The target is a bacterial growth inhibitor.

Target sequence: MLPTMNFDFGQVVLVPFPFTNQNAQKKRPSVVISSQDYNTARPDLILIAVTSQVRTPLLFGEMMIADWQAAGLLKLSVIKPVITTIQKDLVIRQLGELAPSDRQSLNNLLLLLLAESGDNG

Starting minibinder sequence: GEEELKEKLLKLLEKRKPEYYDEIDNLVLEIAKIRGLEIVVMAEDYPAYYSKKTDSIVWYDDKDKKYILKKGGKKEKLNAKEFIEKFILGQ

Here is the predicted structure of the unmutated complex.
């Protein structure tokens, strides 16, 4: 067991991230979006992808990482709505963690993408 | 050989056009294999190389048209030759 493999929401990690139209051997930065309870109870993580391909305006479901340097990222970066699960032992390296304001923005993004809209009618 | 691969890589790194990116990645991996290096190639929409041996990352800065090496919390701007020498060969 590797006791240093603690994962938390908002951590930025380098992982294998296979897609049907991409080279499966290439790796990408991603952000942990699974909760502490999930990460403690399960062998896998839930991740959302990060891209350095920035365009304006952002597509629906994308968000700018305002403080990419604090996150340990290499350049201006965007979270894109590509979500997957990955076994913890496939994490290659932790790059950093999102600043608090970026974590809050990500949480709001996930509510927009995944939560059913409330009906107050 | 290795020297032939390095010379080809240098030429492609100096030109750095999108049509060369796959070939550049392949050459980096071929040289890494010959030298027993553990280099991770990052995806096309986040292009960079991570060296597990040195815990260092190199990427291309389109604005400065330079390679940036980050190692031990420090950044260094490199030309194509320096990228090969410092990141791949460890010199």

All structures and binding outcomes here are predictions, with no experimental measurement behind them.

## Step 1: Asp55

Changing binder aspartate 55 to serine ranks far worse than the starting design, which remains the template. From strand 3, Asp55 forms a salt bridge with target Arg93. With serine, the binder has no reliable placement on the target, suggesting that a short, neutral side chain cannot replace that charge pairing.

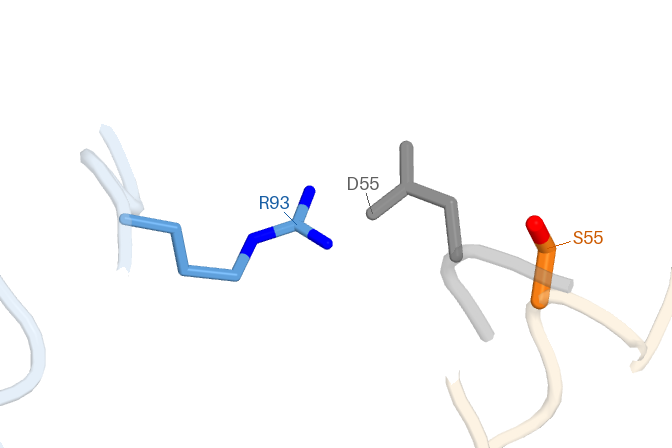
Aspartate 55 to serine beside target Arg93, with the old side chain gray, the new one orange and the target blue. In every panel, a dashed line is a polar contact in that particular model; the text goes by what most predictions agree on, which may be fewer bonds.

## Step 2: Asp22

Aspartate 22 to glutamate, in binder helix 2, is expected to help and becomes the template. Asp22 makes a salt bridge with target Lys26, whereas the longer Glu22 keeps the charge but finds no lasting partner on the target. The contacts do not explain the gain.

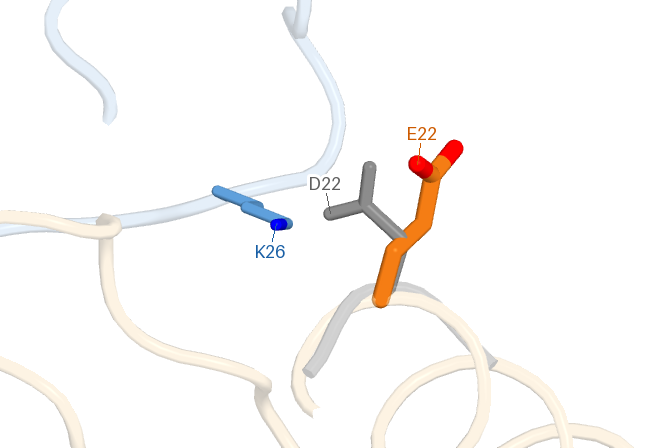
Aspartate 22 to glutamate, with target Lys26.

## Step 3: Met42

Methionine 42 to phenylalanine, in the binder loop after strand 1, greatly outperforms the template in silico and is carried forward. Both side chains rest against target Leu14 and Pro29. The rigid ring probably fills this hydrophobic patch better than flexible methionine, even though binder Asp45 loses its salt bridge to target Lys80.

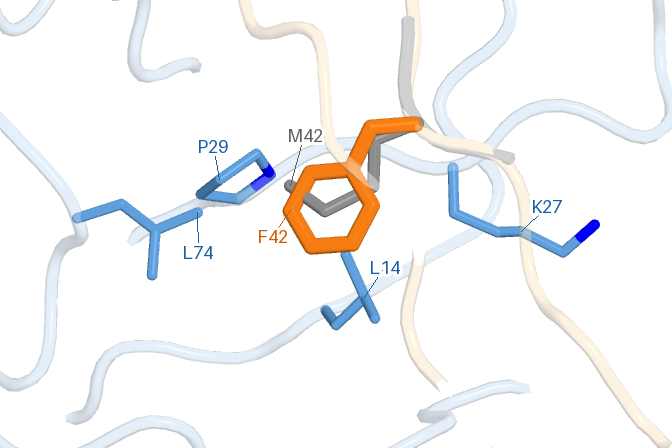
Methionine 42 to phenylalanine, with target Leu14, Lys27, Pro29 and Leu74.

## Step 4: Phe42

Binder phenylalanine 42 to tyrosine is expected to hurt, so phenylalanine stays. The ring still meets target Leu14 and Pro29, but binder Tyr50 loses its packing against target Leu14 and Ile92. Binder Asp45 regains target Lys80 while giving up a hydrogen bond to Thr51. The added hydroxyl may be awkward to accommodate in this nonpolar patch.

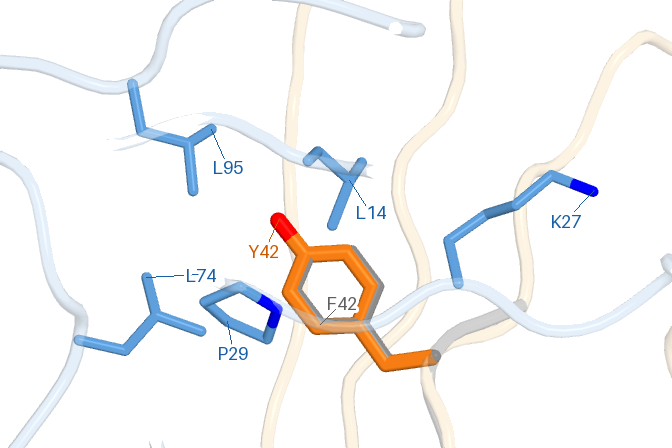
Phenylalanine 42 to tyrosine, with target Leu14, Lys27, Pro29, Leu74 and Leu95.

## Step 5: Tyr46

Tyrosine 46 to tryptophan, in the same binder loop, ranks worse and is dropped. Tyr46 nestles among target Pro29, Val50, Thr51, Ser52, Leu73, Leu74 and Lys75, hydrogen bonding to Ser77 and the Leu74 backbone. Tryptophan only grazes Lys75, and binder Glu44 and Asp45 lose their salt bridges. The larger ring probably cannot fit the tyrosine site.

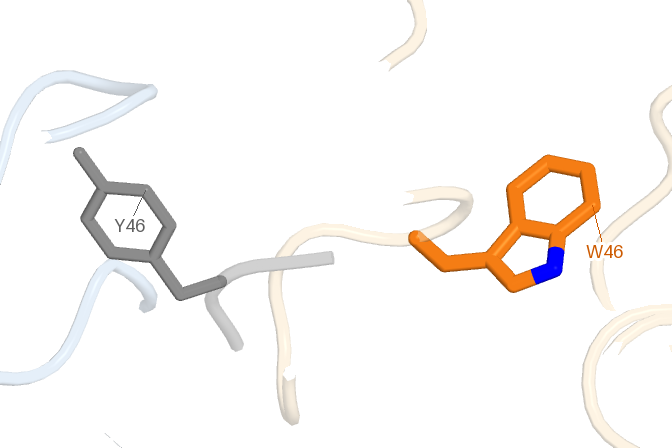
Tyrosine 46 to tryptophan, with the old binder laid onto the new pose and no target residue near enough to draw.

## Step 6: Asp45

Binder aspartate 45 to leucine is predicted to be strongly deleterious, and the template stands. This loop aspartate pairs with target Arg28, hydrogen bonds with Thr51 and Ser52, partly through backbone atoms, and lies against Gln53. The leucine variant yields no dependable pose, plausibly because a hydrocarbon side chain leaves this polar site unsatisfied.

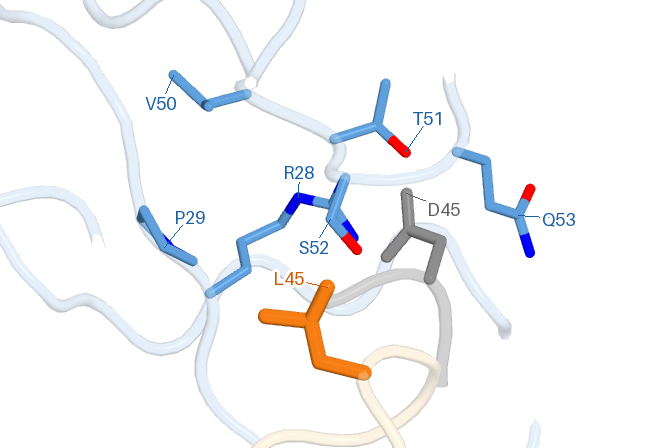
Aspartate 45 to leucine, laid onto the earlier pose, with target Arg28, Thr51, Ser52 and Gln53.

## Step 7: Ala43

Alanine 43 to leucine, also in the binder loop, underperforms by a wide margin in silico and is discarded. Leucine keeps the backbone hydrogen bond to target Lys27 and adds packing against Lys26 and Arg28. However, binder Glu44 switches from target Lys26 to Arg28, which binder Asp45 loses. The extra bulk seems to disrupt the loop's charge pairing.

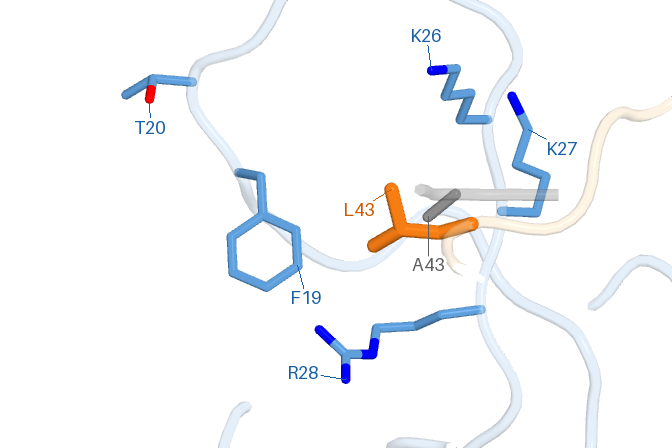
Alanine 43 to leucine, with target Phe19, Thr20, Lys26, Lys27 and Arg28.

## Step 8: Val41

In binder strand 1, valine 41 to glutamate ranks far worse and is not kept. Val41 leans on target Lys26 and pairs backbone to backbone with Lys27. Despite those nearby positive charges, glutamate leaves the complex without a trustworthy model. Valine's preference for strands may help hold the backbone pairing in place.

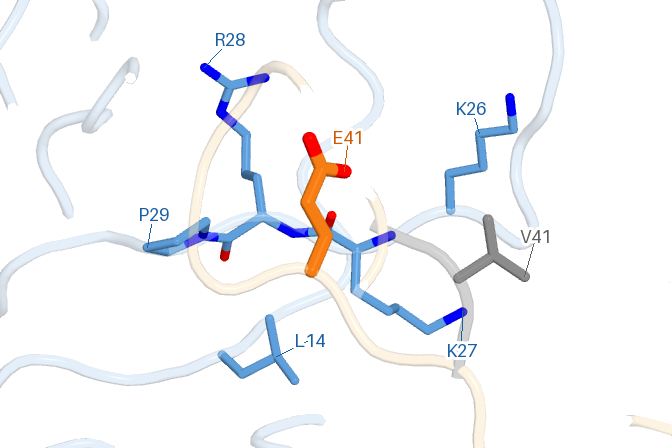
Valine 41 to glutamate, laid onto the earlier pose, with target Leu14, Lys26, Lys27, Arg28 and Pro29.

## Step 9: Ile57

Isoleucine 57 to glutamate, in binder strand 3, is expected to hurt greatly, leaving the template unchanged. Ile57 makes hydrophobic contact with target Leu74, while the glutamate variant cannot be placed with confidence. Burying a carboxylate against leucine would likely strip away its water without offering a partner in return.

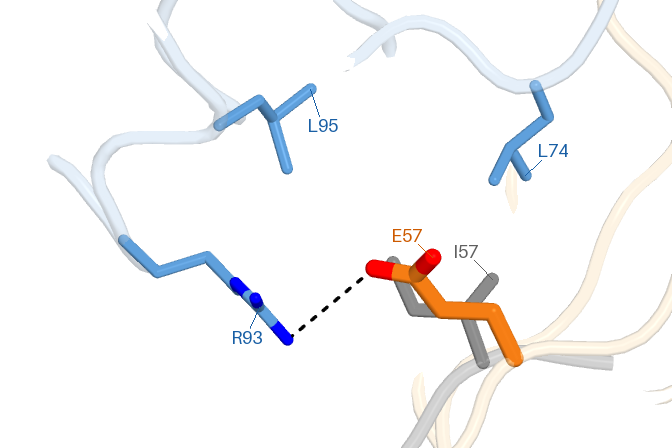
Isoleucine 57 to glutamate, with target Leu74, Arg93 and Leu95.

## Step 10: Tyr50

With tyrosine 50 changed to aspartate in strand 2, the binder ranks far worse, so tyrosine is retained. Its ring covers target Leu14, Ile92 and Arg93, whereas aspartate offers only a salt bridge to Arg93. The new charge pair apparently cannot repay the lost packing.

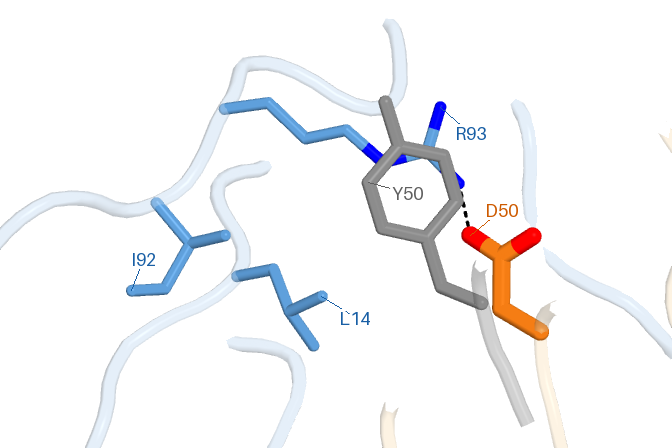
Tyrosine 50 to aspartate, with target Leu14, Ile92 and Arg93.

## Step 11: Tyr46

Binder tyrosine 46 to valine underperforms in silico and is set aside. Valine merely brushes target Lys75, giving up tyrosine's broad packing and its hydrogen bonds to target Leu74 and Ser77. Binder Phe42 also trades target Pro29 for Leu74 and Leu95. A small hydrophobic group seems insufficient to anchor the loop.

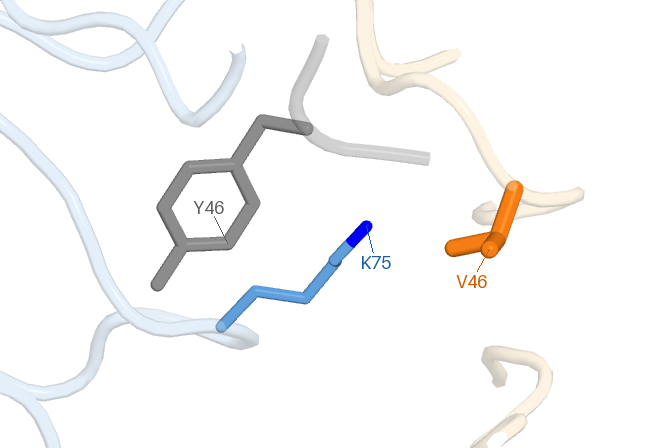
Tyrosine 46 to valine near target Lys75, with the old binder laid onto the new pose.

## Step 12: Phe42

The binder substitution phenylalanine 42 to valine is predicted to be highly deleterious and is not adopted. Where phenylalanine sits on target Leu14 and Pro29, valine gives no convincing bound arrangement. Its short, branched side chain probably cannot span the patch.

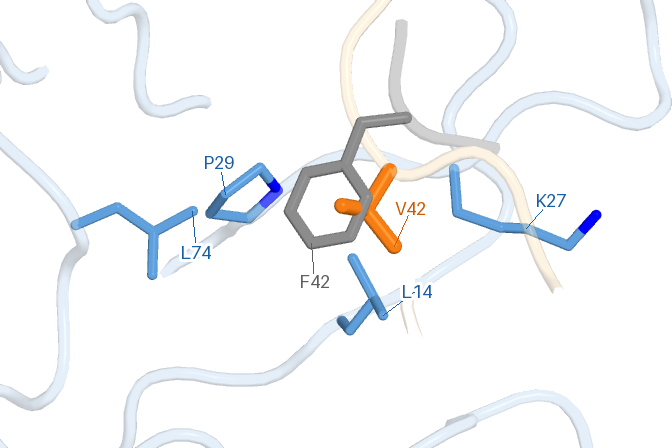
Phenylalanine 42 to valine, laid onto the earlier pose, with target Leu14, Lys27, Pro29 and Leu74.

## Step 13: Glu44

Glutamate 44 to glutamine, in the binder loop, ranks worse, and the template holds. The neutral amide exchanges packing and a salt bridge with target Lys26 for a hydrogen bond to target Ser52. Next door, binder Asp45 loses its bonds to target Arg28 and Thr51, suggesting that the charge at 44 helps position the loop.

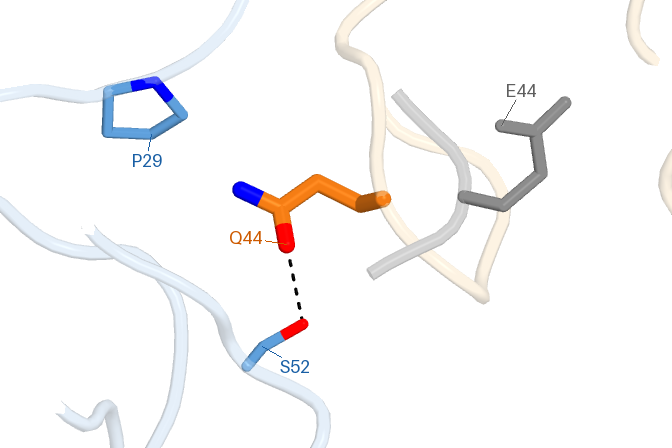
Glutamate 44 to glutamine near target Pro29 and Ser52, with the old binder laid onto the new pose.

## Step 14: Val40

Valine 40 to histidine, in binder strand 1, is predicted to be beneficial and joins Glu22 and Phe42 in the template. Histidine keeps valine's packing against target Lys27, adds a hydrogen bond to it and reaches target Ile92. A longer side chain with polar ring nitrogens plausibly suits this mixed surface. Elsewhere, binder Asp45 recovers target Lys80, while binder Trp59 and Tyr60 lose hydrogen bonds to target Leu74 and Lys75.

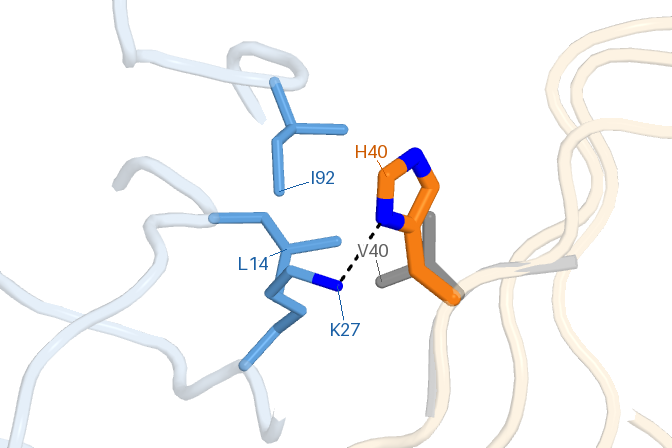
Valine 40 to histidine, with target Leu14, Lys27 and Ile92.

## Step 15: Phe42

Against the new template, binder phenylalanine 42 to isoleucine ranks far worse and is dropped. Isoleucine holds target Leu14 but misses Pro29. Binder Ala43 loses its backbone bond to target Lys27, and binder Asp25 and Glu44 lose their salt bridges to target Lys26. As with valine, branching close to the backbone may fit poorly here.

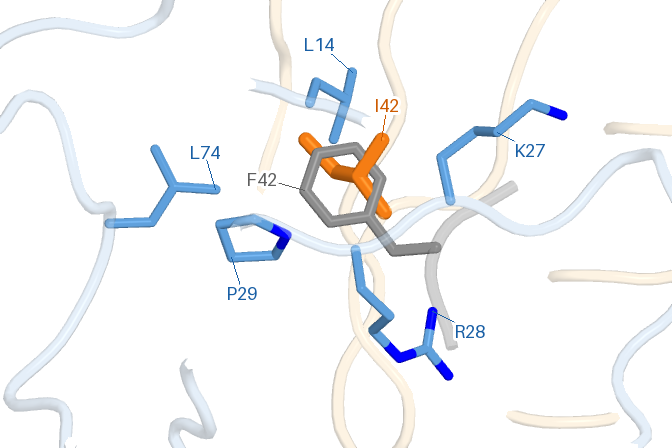
Phenylalanine 42 to isoleucine, with target Leu14, Lys27, Arg28, Pro29 and Leu74.

## Step 16: Tyr46

Binder tyrosine 46 to asparagine is expected to hurt severely and is not carried forward. Tyrosine's network shrinks to a glancing contact with target Lys75, the binder shifts, and its Glu44 and Asp45 lose salt bridges to target Lys26 and Arg28. Asparagine can hydrogen bond, but presumably lacks the ring's reach and surface.

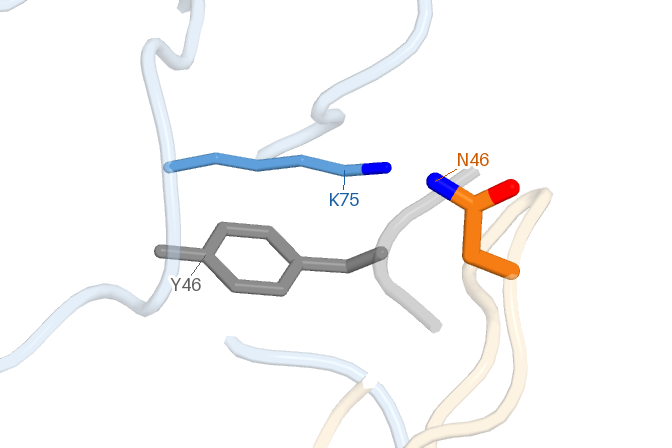
Tyrosine 46 to asparagine near target Lys75, with the old binder laid onto the new pose.

## Step 17: Asp45

Changing binder aspartate 45 to histidine is predicted to be deleterious, so aspartate remains. Histidine abandons the salt bridges to target Arg28 and Lys80 and settles against Leu74 and Lys75, while binder Tyr46 loses target Pro29 and Val50. Binder Glu44 takes over target Arg28. Together with the leucine result, this points to a preference for negative charge at 45.

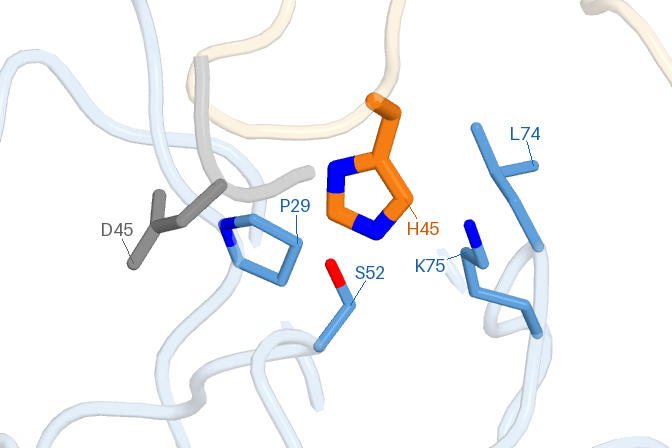
Aspartate 45 to histidine near target Pro29, Ser52, Leu74 and Lys75, with the old binder laid onto the new pose.

## Step 18: Tyr46

Binder tyrosine 46 to tryptophan, now on the template carrying His40, underperforms heavily in silico and is discarded. Tryptophan again forfeits tyrosine's packing and hydrogen bonds and scarcely meets target Lys75. Binder Glu44 leaves its salt bridge with target Lys26 and replaces binder Asp45 at target Arg28, again consistent with a ring too large for the site.

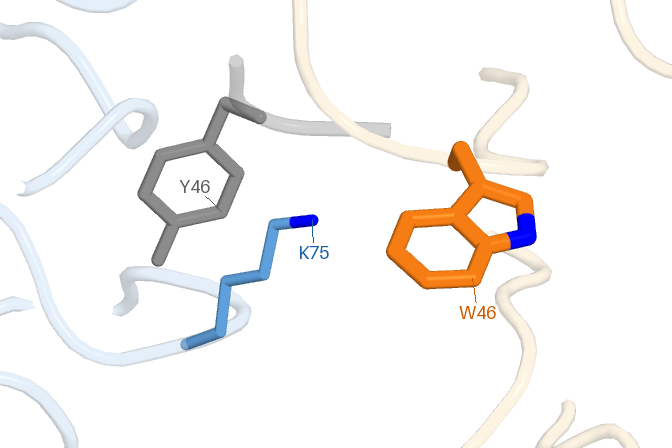
Tyrosine 46 to tryptophan near target Lys75, with the old binder laid onto the new pose.

## The resulting design

The best design combines aspartate 22 to glutamate, methionine 42 to phenylalanine and valine 40 to histidine. It ranks far better than the start, and its interface is predicted with confidence.

Final sequence: GEEELKEKLLKLLEKRKPEYYEEIDNLVLEIAKIRGLEIHVFAEDYPAYYSKKTDSIVWYDDKDKKYILKKGGKKEKLNAKEFIEKFILGQ

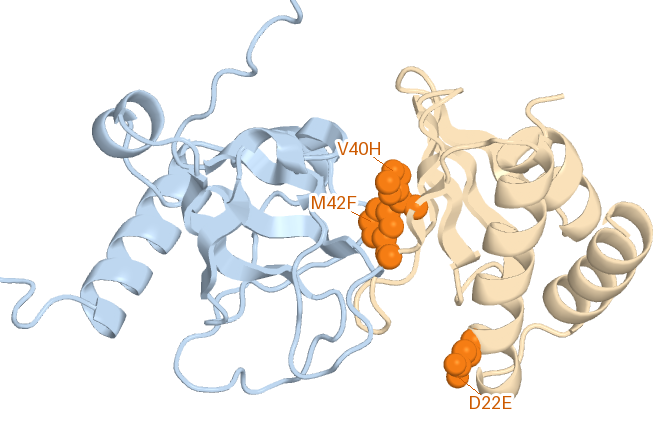
The final complex, with the target pale blue, the binder pale orange and the side chains that differ from the start as orange spheres.

## What this target wants

The predictions favor an interface centered on binder positions 40 to 46. Histidine at 40 offers both packing and a hydrogen bond, while Val41 and a small Ala43 pair with the backbone of target Lys27. At 42, phenylalanine suits target Leu14 and Pro29 best among the residues tried. Acidic side chains at 44 and 45 meet target Lys26, Arg28 and Lys80, and tyrosine at 46 joins broad packing with hydrogen bonds to target Leu74 and Ser77. Beyond this stretch, the models favor an aromatic ring at binder position 50, an acid at 55 facing target Arg93, and a hydrophobic side chain at 57 against target Leu74.

The predictions disfavor acids at binder positions 41, 50 and 57, loss of charge at 44, 45 or 55, added bulk at 43, valine, isoleucine or tyrosine at 42, and every replacement tried at 46. A new contact appears to be worth little when it costs the loop its existing packing and charge pairs.